The target is the chromosomal replication initiation ATPase DnaA from Sphingopyxis.

Target sequence, possibly a single domain (residues unprefixed): MIPTWYTPPPYIAITDRELVAHIARVHSMTAADLIGPAKHRAVCIVRWRAMKALRDKGRSLSSIARTFNRDHSSVSYALRRAG

Starting antibody Fv (heavy chain H:, light chain L:, each numbered sequentially): VH: QVQLQESGAELVRPGASVKLSCKASGYTIDEYGTNWVKQRPGQGLEWIGNITAKIDYINYNQKFKDKATLTVDKSSNTAYIQLSSPTSEDSAVYYCTRWDPYRAYWGQGTTLTVSA VL: DIQLTQSPALMSASPGEKVTMTCSASSSVSELYWYQQKPRSSPKPWIYLASYLASGVPARFSGSGSGTSYSLTISSMEAEDAATYYCQQHSFGSSTFGGGTKLELK

Predicted structure:
Amino acid sequence: MIPTWYTPPPYIAITDRELVAHIARVHSMTAADLIGPAKHRAVCIVRWRAMKALRDKGRSLSSIARTFNRDHSSVSYALRRAG
Amino acid sequence: QVQLQESGAELVRPGASVKLSCKASGYTIDEYGTNWVKQRPGQGLEWIGNITAKIDYINYNQKFKDKATLTVDKSSNTAYIQLSSPTSEDSAVYYCTRWDPYRAYWGQGTTLTVSA
Amino acid sequence: DIQLTQSPALMSASPGEKVTMTCSASSSVSELYWYQQKPRSSPKPWIYLASYLASGVPARFSGSGSGTSYSLTISSMEAEDAATYYCQQHSFGSSTFGGGTKLELK
């Protein structure tokens, strides 16, 4: 069963930024919370979930790194934690 | 299929703590943020707070942080709001909602009346 | 906290009229939402991310705006559009609703 927090409804516009905003909002956060430097455990978990959603959408590590203003190693680590 | 069923109307005396419930079906409640919204008769919507229990994320509107306590019981798939020391200002409809930009995932509302 | 001011608080429109209502934020927001609420009913999502229509919302509705200034427009009023409309912004750890615009059928 696909996690419900992960799959956006098909009627939502699906730019990468909109997907990140959707995943954030489902957890009562913002895209800015996830892209920014916050290290609060809850924010990190949701950030990792958003990175995984982009990865499952077919985005490269480089693309995800640019979306979150992070380096490749940070994204690679996050994907191991999310998955 | 996703549904939020709130508890029935409540009539309480001032100062008597009250706990309102919101039972989720069609999904696991602790995986999503459950938001609570207050609406006094003839007035607008006020956001009370959010709880996403699985990730230990609870946020309160500062106006309500000493009034409301949000909890989730995973075994019954139910969210709760407890209101301490109710006054007539707490008489309102209380909604629980799982936010979704496109579809309505709101409970039907629980009317709380705090008697004089 | 960001405050949302909706104008007007109350308005009327005849069938076929164009309706525009506004939502002003005390500081810039990027995630603005609109809800429709009818008496004795929970609010319904109406417009998300300022301009996208929620499920089942008629095409006569549109939303626009950015920064601190947003609007909801009905191109041609219909009787079923009589309701109260709320805007909402969301930020880290908080959410704010506007005071609402009550739209009545004239």

All structures and binding changes here are computed predictions, not laboratory measurements.

Problem: The starting design is the first baseline. Its H:Asp100, in CDR-H3, has no lasting contact with the target. Does H:Asp100Ser improve binding?

Solution: No, predicted binding is far worse, and the variant cannot be placed reliably. Contacts do not explain this; the aspartate may support the loop's shape.

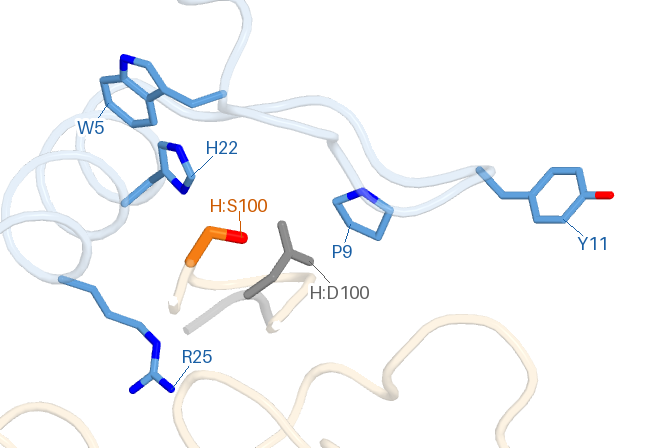
H:Asp100Ser with the old side chain in gray, the new in orange, and target residues including His22 and Arg25 in blue. Each close-up shows one of several predicted models, with close polar atoms joined by dashes; only those that persist from model to model count as bonds in the text.

Problem: In CDR-H2, H:Tyr57 rests against Ser28, Met29 and Ala42 and hydrogen-bonds to the Ser28 backbone. What is the verdict on H:Tyr57Arg?

Solution: Unfavorable, with much weaker predicted binding and no dependable pose. A long, positively charged side chain may suit this uncharged patch poorly.

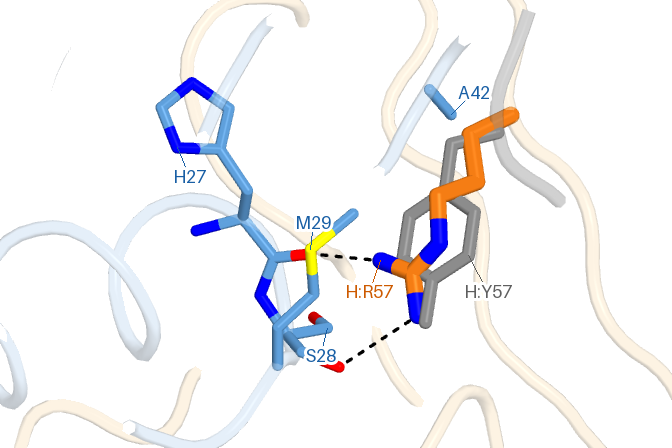
H:Tyr57Arg with target Ser28, Met29 and Ala42.

Problem: Returning to H:Asp100, which lacks a steady target partner, is H:Asp100Thr a gain, a loss or neutral?

Solution: A predicted loss, again with uncertain placement. Neither small hydroxyl side chain stands in for aspartate, suggesting that its charge or geometry matters.

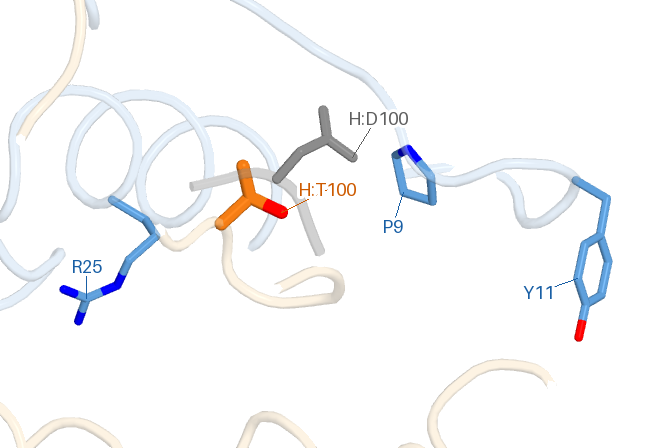
H:Asp100Thr with target Pro9, Tyr11 and Arg25.

Problem: H:Pro101, in CDR-H3, lies against His22. Which binds more strongly, H:Pro101Leu or the baseline?

Solution: The variant is predicted to be stronger and becomes the baseline. Leucine reaches Ala21 as well as His22, and the pose shifts. H:Thr52 and H:Ile55 pick up His27, while H:Trp99 leaves Arg25 and Val26, and L:Tyr52 loses its hydrogen bond to Glu18. The larger nonpolar side chain probably covers the helix better, though removing proline may also free the loop.

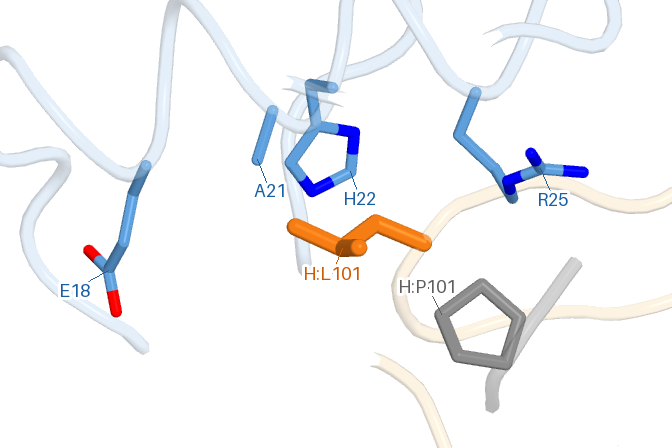
H:Pro101Leu with target Glu18, Ala21, His22 and Arg25, the old binder laid onto the new pose.

Problem: In CDR-H1, H:Tyr32 now sits against Trp5 and Val26. Does H:Tyr32Trp strengthen binding?

Solution: No, modelled binding drops sharply. Tryptophan keeps Val26 but loses Trp5, and CDR-H2 gives up packing against His27 and Ser28. The rigid double ring may be too bulky here.

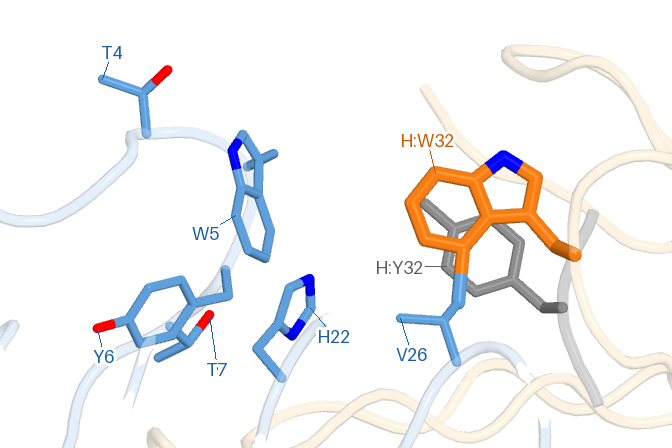
H:Tyr32Trp with target Trp5, His22 and Val26.

Problem: How does H:Tyr32Arg fare in place of the same ring against Trp5 and Val26?

Solution: It is neutral, with predicted binding about the same, so tyrosine stays. Arginine retains Val26 and trades Trp5 for a hydrogen bond to Thr7. Its flexibility may let it fit where tryptophan does not.

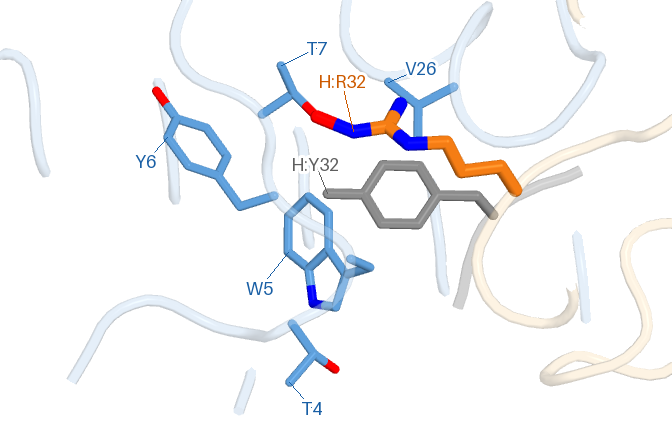
H:Tyr32Arg with target Trp5, Thr7 and Val26.

Problem: L:Phe92, in CDR-L3, leans on Asp33. Label L:Phe92Val as gain, loss or neutral.

Solution: A large predicted loss, with no trustworthy pose. Valine is also hydrophobic, but it may be too short to replace the ring's broad surface.

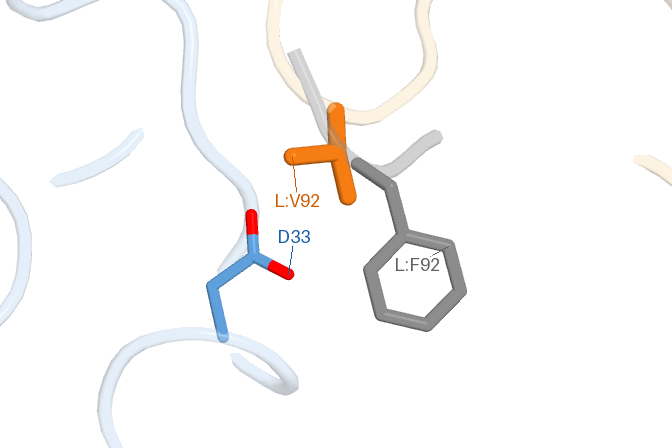
L:Phe92Val with target Asp33.

Problem: H:Gly33, in CDR-H1, makes a backbone-to-backbone hydrogen bond with Val26. Rank H:Gly33His against the baseline.

Solution: The baseline is expected to bind far more strongly, and the variant finds no reliable placement. The backbones come so close that there is probably no room for a histidine ring.

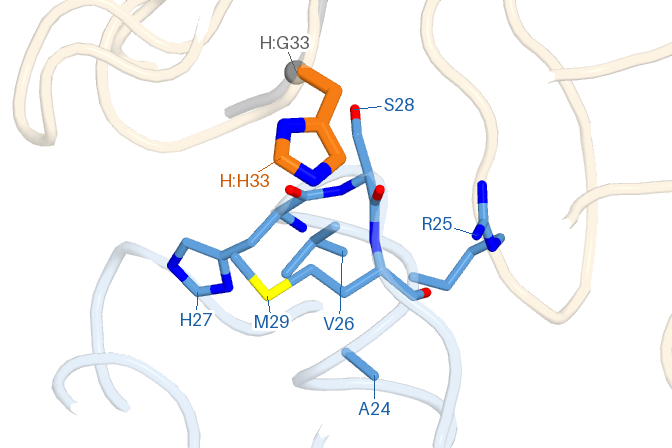
H:Gly33His with target Arg25, Val26 and His27, the variant laid onto the earlier design's pose.

Problem: In CDR-H3, H:Tyr102 touches Pro9 and Ile12 and hydrogen-bonds to Glu18. Does H:Tyr102Phe bind better?

Solution: No, predicted binding stays about the same, and the swap is not kept. Phenylalanine only grazes Tyr11 and Glu18, while L:Tyr52 leaves Ile12 and hydrogen-bonds to Glu18. That handover may offset the missing hydroxyl.

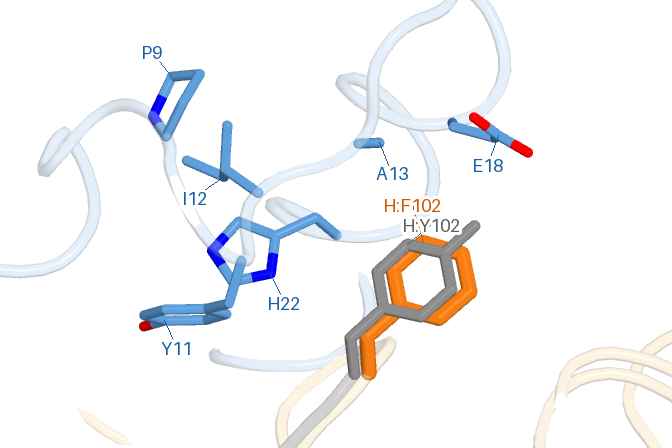
H:Tyr102Phe with target Pro9, Tyr11, Ile12 and Glu18.

Problem: H:Thr52, in CDR-H2, nestles against His27 and hydrogen-bonds to its backbone. What is the verdict on H:Thr52Tyr?

Solution: Strongly unfavorable for predicted binding. The antibody adopts a different pose, in which the tyrosine has no persistent target contact. A large ring probably cannot fit where threonine approaches the backbone.

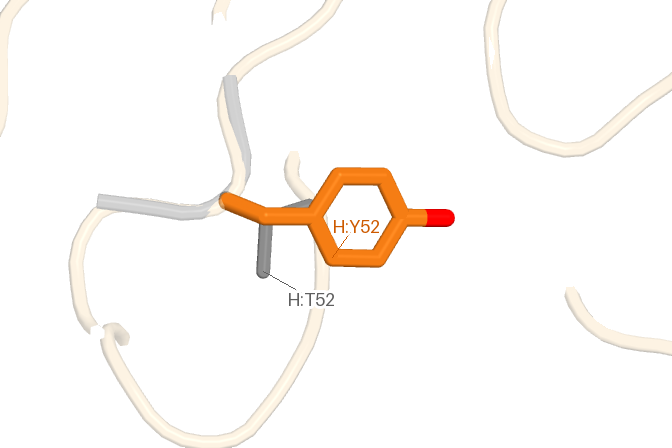
H:Thr52Tyr, the old binder laid onto the new pose, with no target residue near enough to draw.

Problem: L:Tyr52, in CDR-L2, rests on Ile12. Is L:Tyr52Arg a gain, a loss or neutral?

Solution: A predicted gain, and the new baseline. Arginine forms a salt bridge with Glu18, and this charge pairing is the likely benefit. Elsewhere, H:Asn35 hydrogen-bonds to Ser28, and H:Trp99 and the H:Asp100 backbone engage Arg25. The hydrogen bond from H:Tyr102 to Glu18 and CDR-H2's packing against His27 are lost.

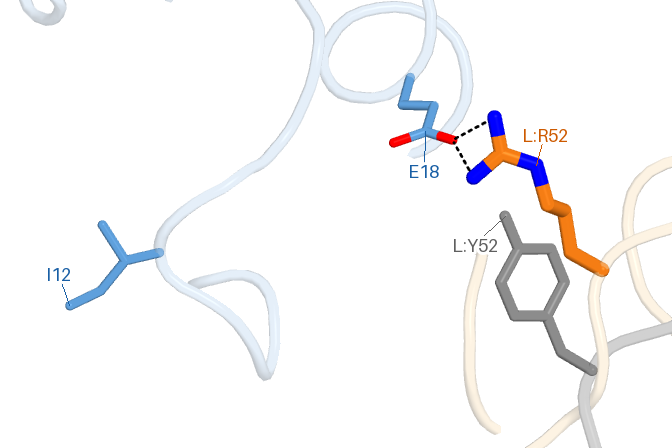
L:Tyr52Arg with target Ile12 and Glu18.

Problem: In CDR-L3, L:His90 touches Met29 and Thr30 and hydrogen-bonds to the Ser28 backbone. Which binds more strongly, L:His90Gln or the baseline?

Solution: The variant appears stronger in the prediction and is carried forward. Glutamine keeps the backbone bond, lies against Ser28 and Thr30, and adds a hydrogen bond to Arg25. Its flexible amide probably serves these polar partners better than a ring does. CDR-H3 also gains contacts with Pro9, Ile12 and Ser28, while the heavy chain loses hydrogen bonds to Thr4, Thr7 and the His27 backbone.

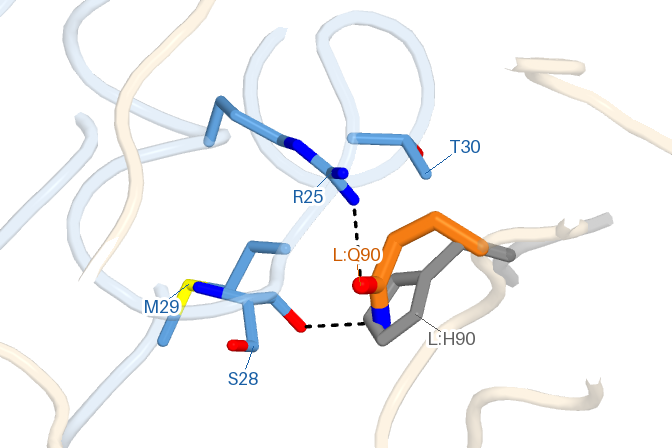
L:His90Gln with target Arg25, Ser28, Met29 and Thr30.

Problem: H:Tyr32 still contacts Trp5 and Val26. Does H:Tyr32Ser raise affinity?

Solution: No, computed affinity is about level, and the baseline stands. Serine keeps only Trp5. Other heavy-chain residues gain hydrogen bonds to Thr4, Thr7 and Ser28, while CDR-H3 releases Pro9 and Ile12. This position seems to accept small or flexible side chains as readily as tyrosine.

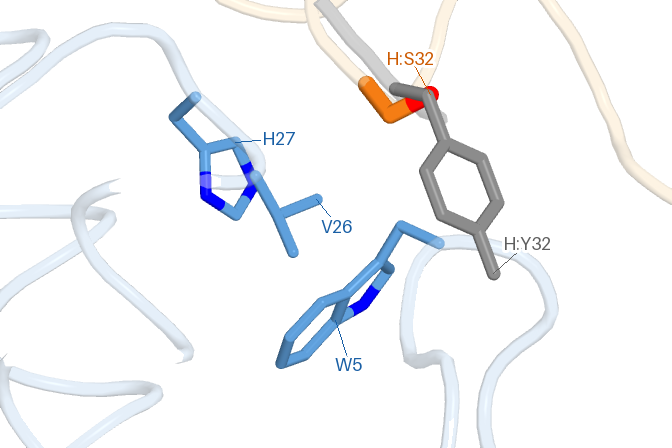
H:Tyr32Ser with target Trp5, Val26 and His27.

Problem: H:Tyr102 now lies against Ile12, Ile14 and His22. What is the verdict on H:Tyr102Gly?

Solution: Neutral, with predicted binding essentially unchanged, so tyrosine remains. The glycine backbone hydrogen-bonds to Tyr11, and the preceding loop residues gain contacts with His22 and Val26, though those from H:Trp99 to Ser28 and H:Arg103 to Pro9 disappear. The loop seems able to compensate for losing the whole ring.

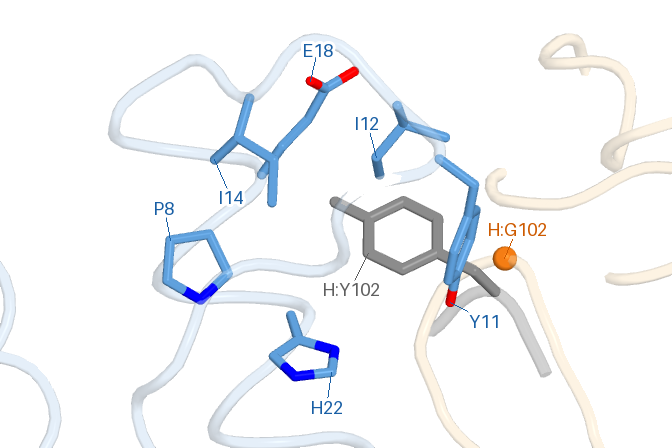
H:Tyr102Gly with target Tyr11, Ile12, Ile14 and His22.

Problem: L:Arg52 forms a salt bridge with Glu18. Label L:Arg52Lys as gain, loss or neutral.

Solution: Neutral in the prediction, and arginine is retained. Lysine makes the same salt bridge, although H:Tyr102 slips off Ile12. Positive charge appears to matter more than which group carries it.

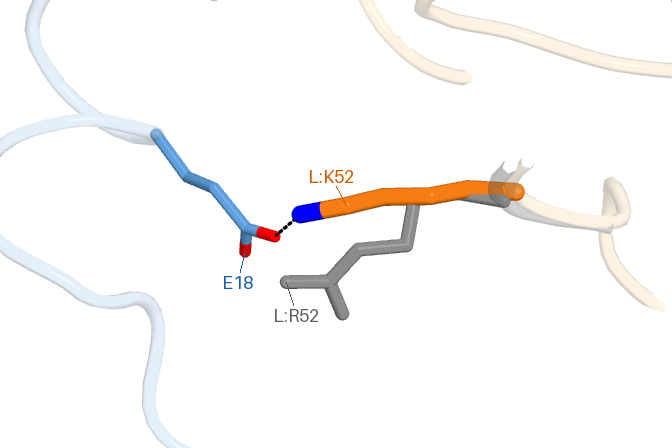
L:Arg52Lys with target Glu18.

Problem: H:Tyr57 now covers Met29 and Ala42. Rank H:Tyr57Asn against the baseline.

Solution: They look equivalent in predicted binding, so nothing is replaced. Asparagine keeps only Ala42, while CDR-H3 trades contacts at Pro9 and Ser28 for others at His22, Arg25 and Val26. The ring seems dispensable on this baseline, so the earlier arginine result may reflect charge or length.

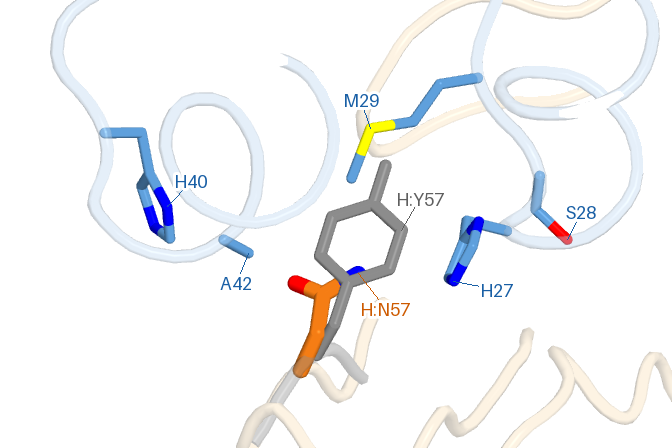
H:Tyr57Asn with target Met29, His40 and Ala42.

Problem: H:Asn35, in CDR-H1, hydrogen-bonds to Ser28. Does H:Asn35Thr improve binding?

Solution: No, predicted binding is about the same, and the swap is set aside. Threonine only brushes Ser28. The lost bond may matter little because H:Trp99 and L:Gln90 also hold that residue in the baseline.

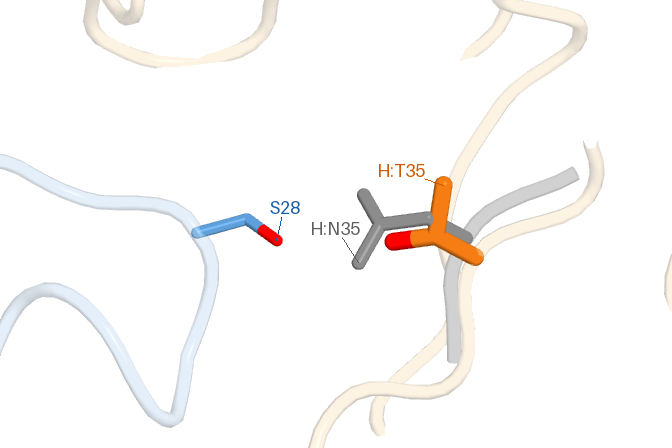
H:Asn35Thr with target Ser28.

The best design carries H:Pro101Leu + L:Tyr52Arg + L:His90Gln. It is predicted to bind far better than the starting antibody, and its interface is modelled with confidence.

Final sequence: VH: QVQLQESGAELVRPGASVKLSCKASGYTIDEYGTNWVKQRPGQGLEWIGNITAKIDYINYNQKFKDKATLTVDKSSNTAYIQLSSPTSEDSAVYYCTRWDLYRAYWGQGTTLTVSA VL: DIQLTQSPALMSASPGEKVTMTCSASSSVSELYWYQQKPRSSPKPWIYLASRLASGVPARFSGSGSGTSYSLTISSMEAEDAATYYCQQQSFGSSTFGGGTKLELK

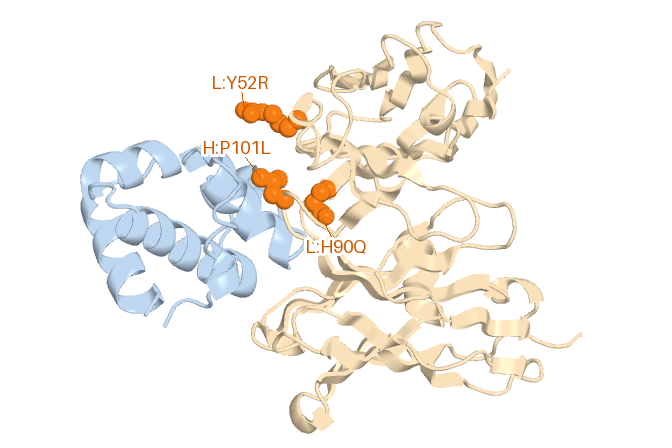
The final complex, target pale blue and binder pale orange, with side chains that differ from the start as orange spheres.

The predictions favor a binder that grips the target's helix from Glu18 to His27 and the loop that follows. Glu18 is best met by a positive charge at L:52, either arginine or lysine. The helix face at Ala21 and His22 suits a nonpolar leucine at H:101. Arg25 and Ser28 call for hydrogen-bonding partners: glutamine at L:90 reaches both, with L:Tyr35 and L:Gln88 also holding Arg25, and H:Trp99 and H:Asn35 holding Ser28.

The models also favor keeping glycine at H:33 against Val26, compact threonine at H:52 beside His27, and phenylalanine at L:92 over Asp33, His40 and Val43. Aspartate is preferred at H:100, even though it begins without a steady target contact.

H:32, H:35, H:57 and H:102 each accept a smaller side chain with little predicted change, although these swaps were tried only singly. The predictions argue against large rings at H:33 and H:52, tryptophan at H:32, arginine at H:57, valine at L:92, and serine or threonine at H:100.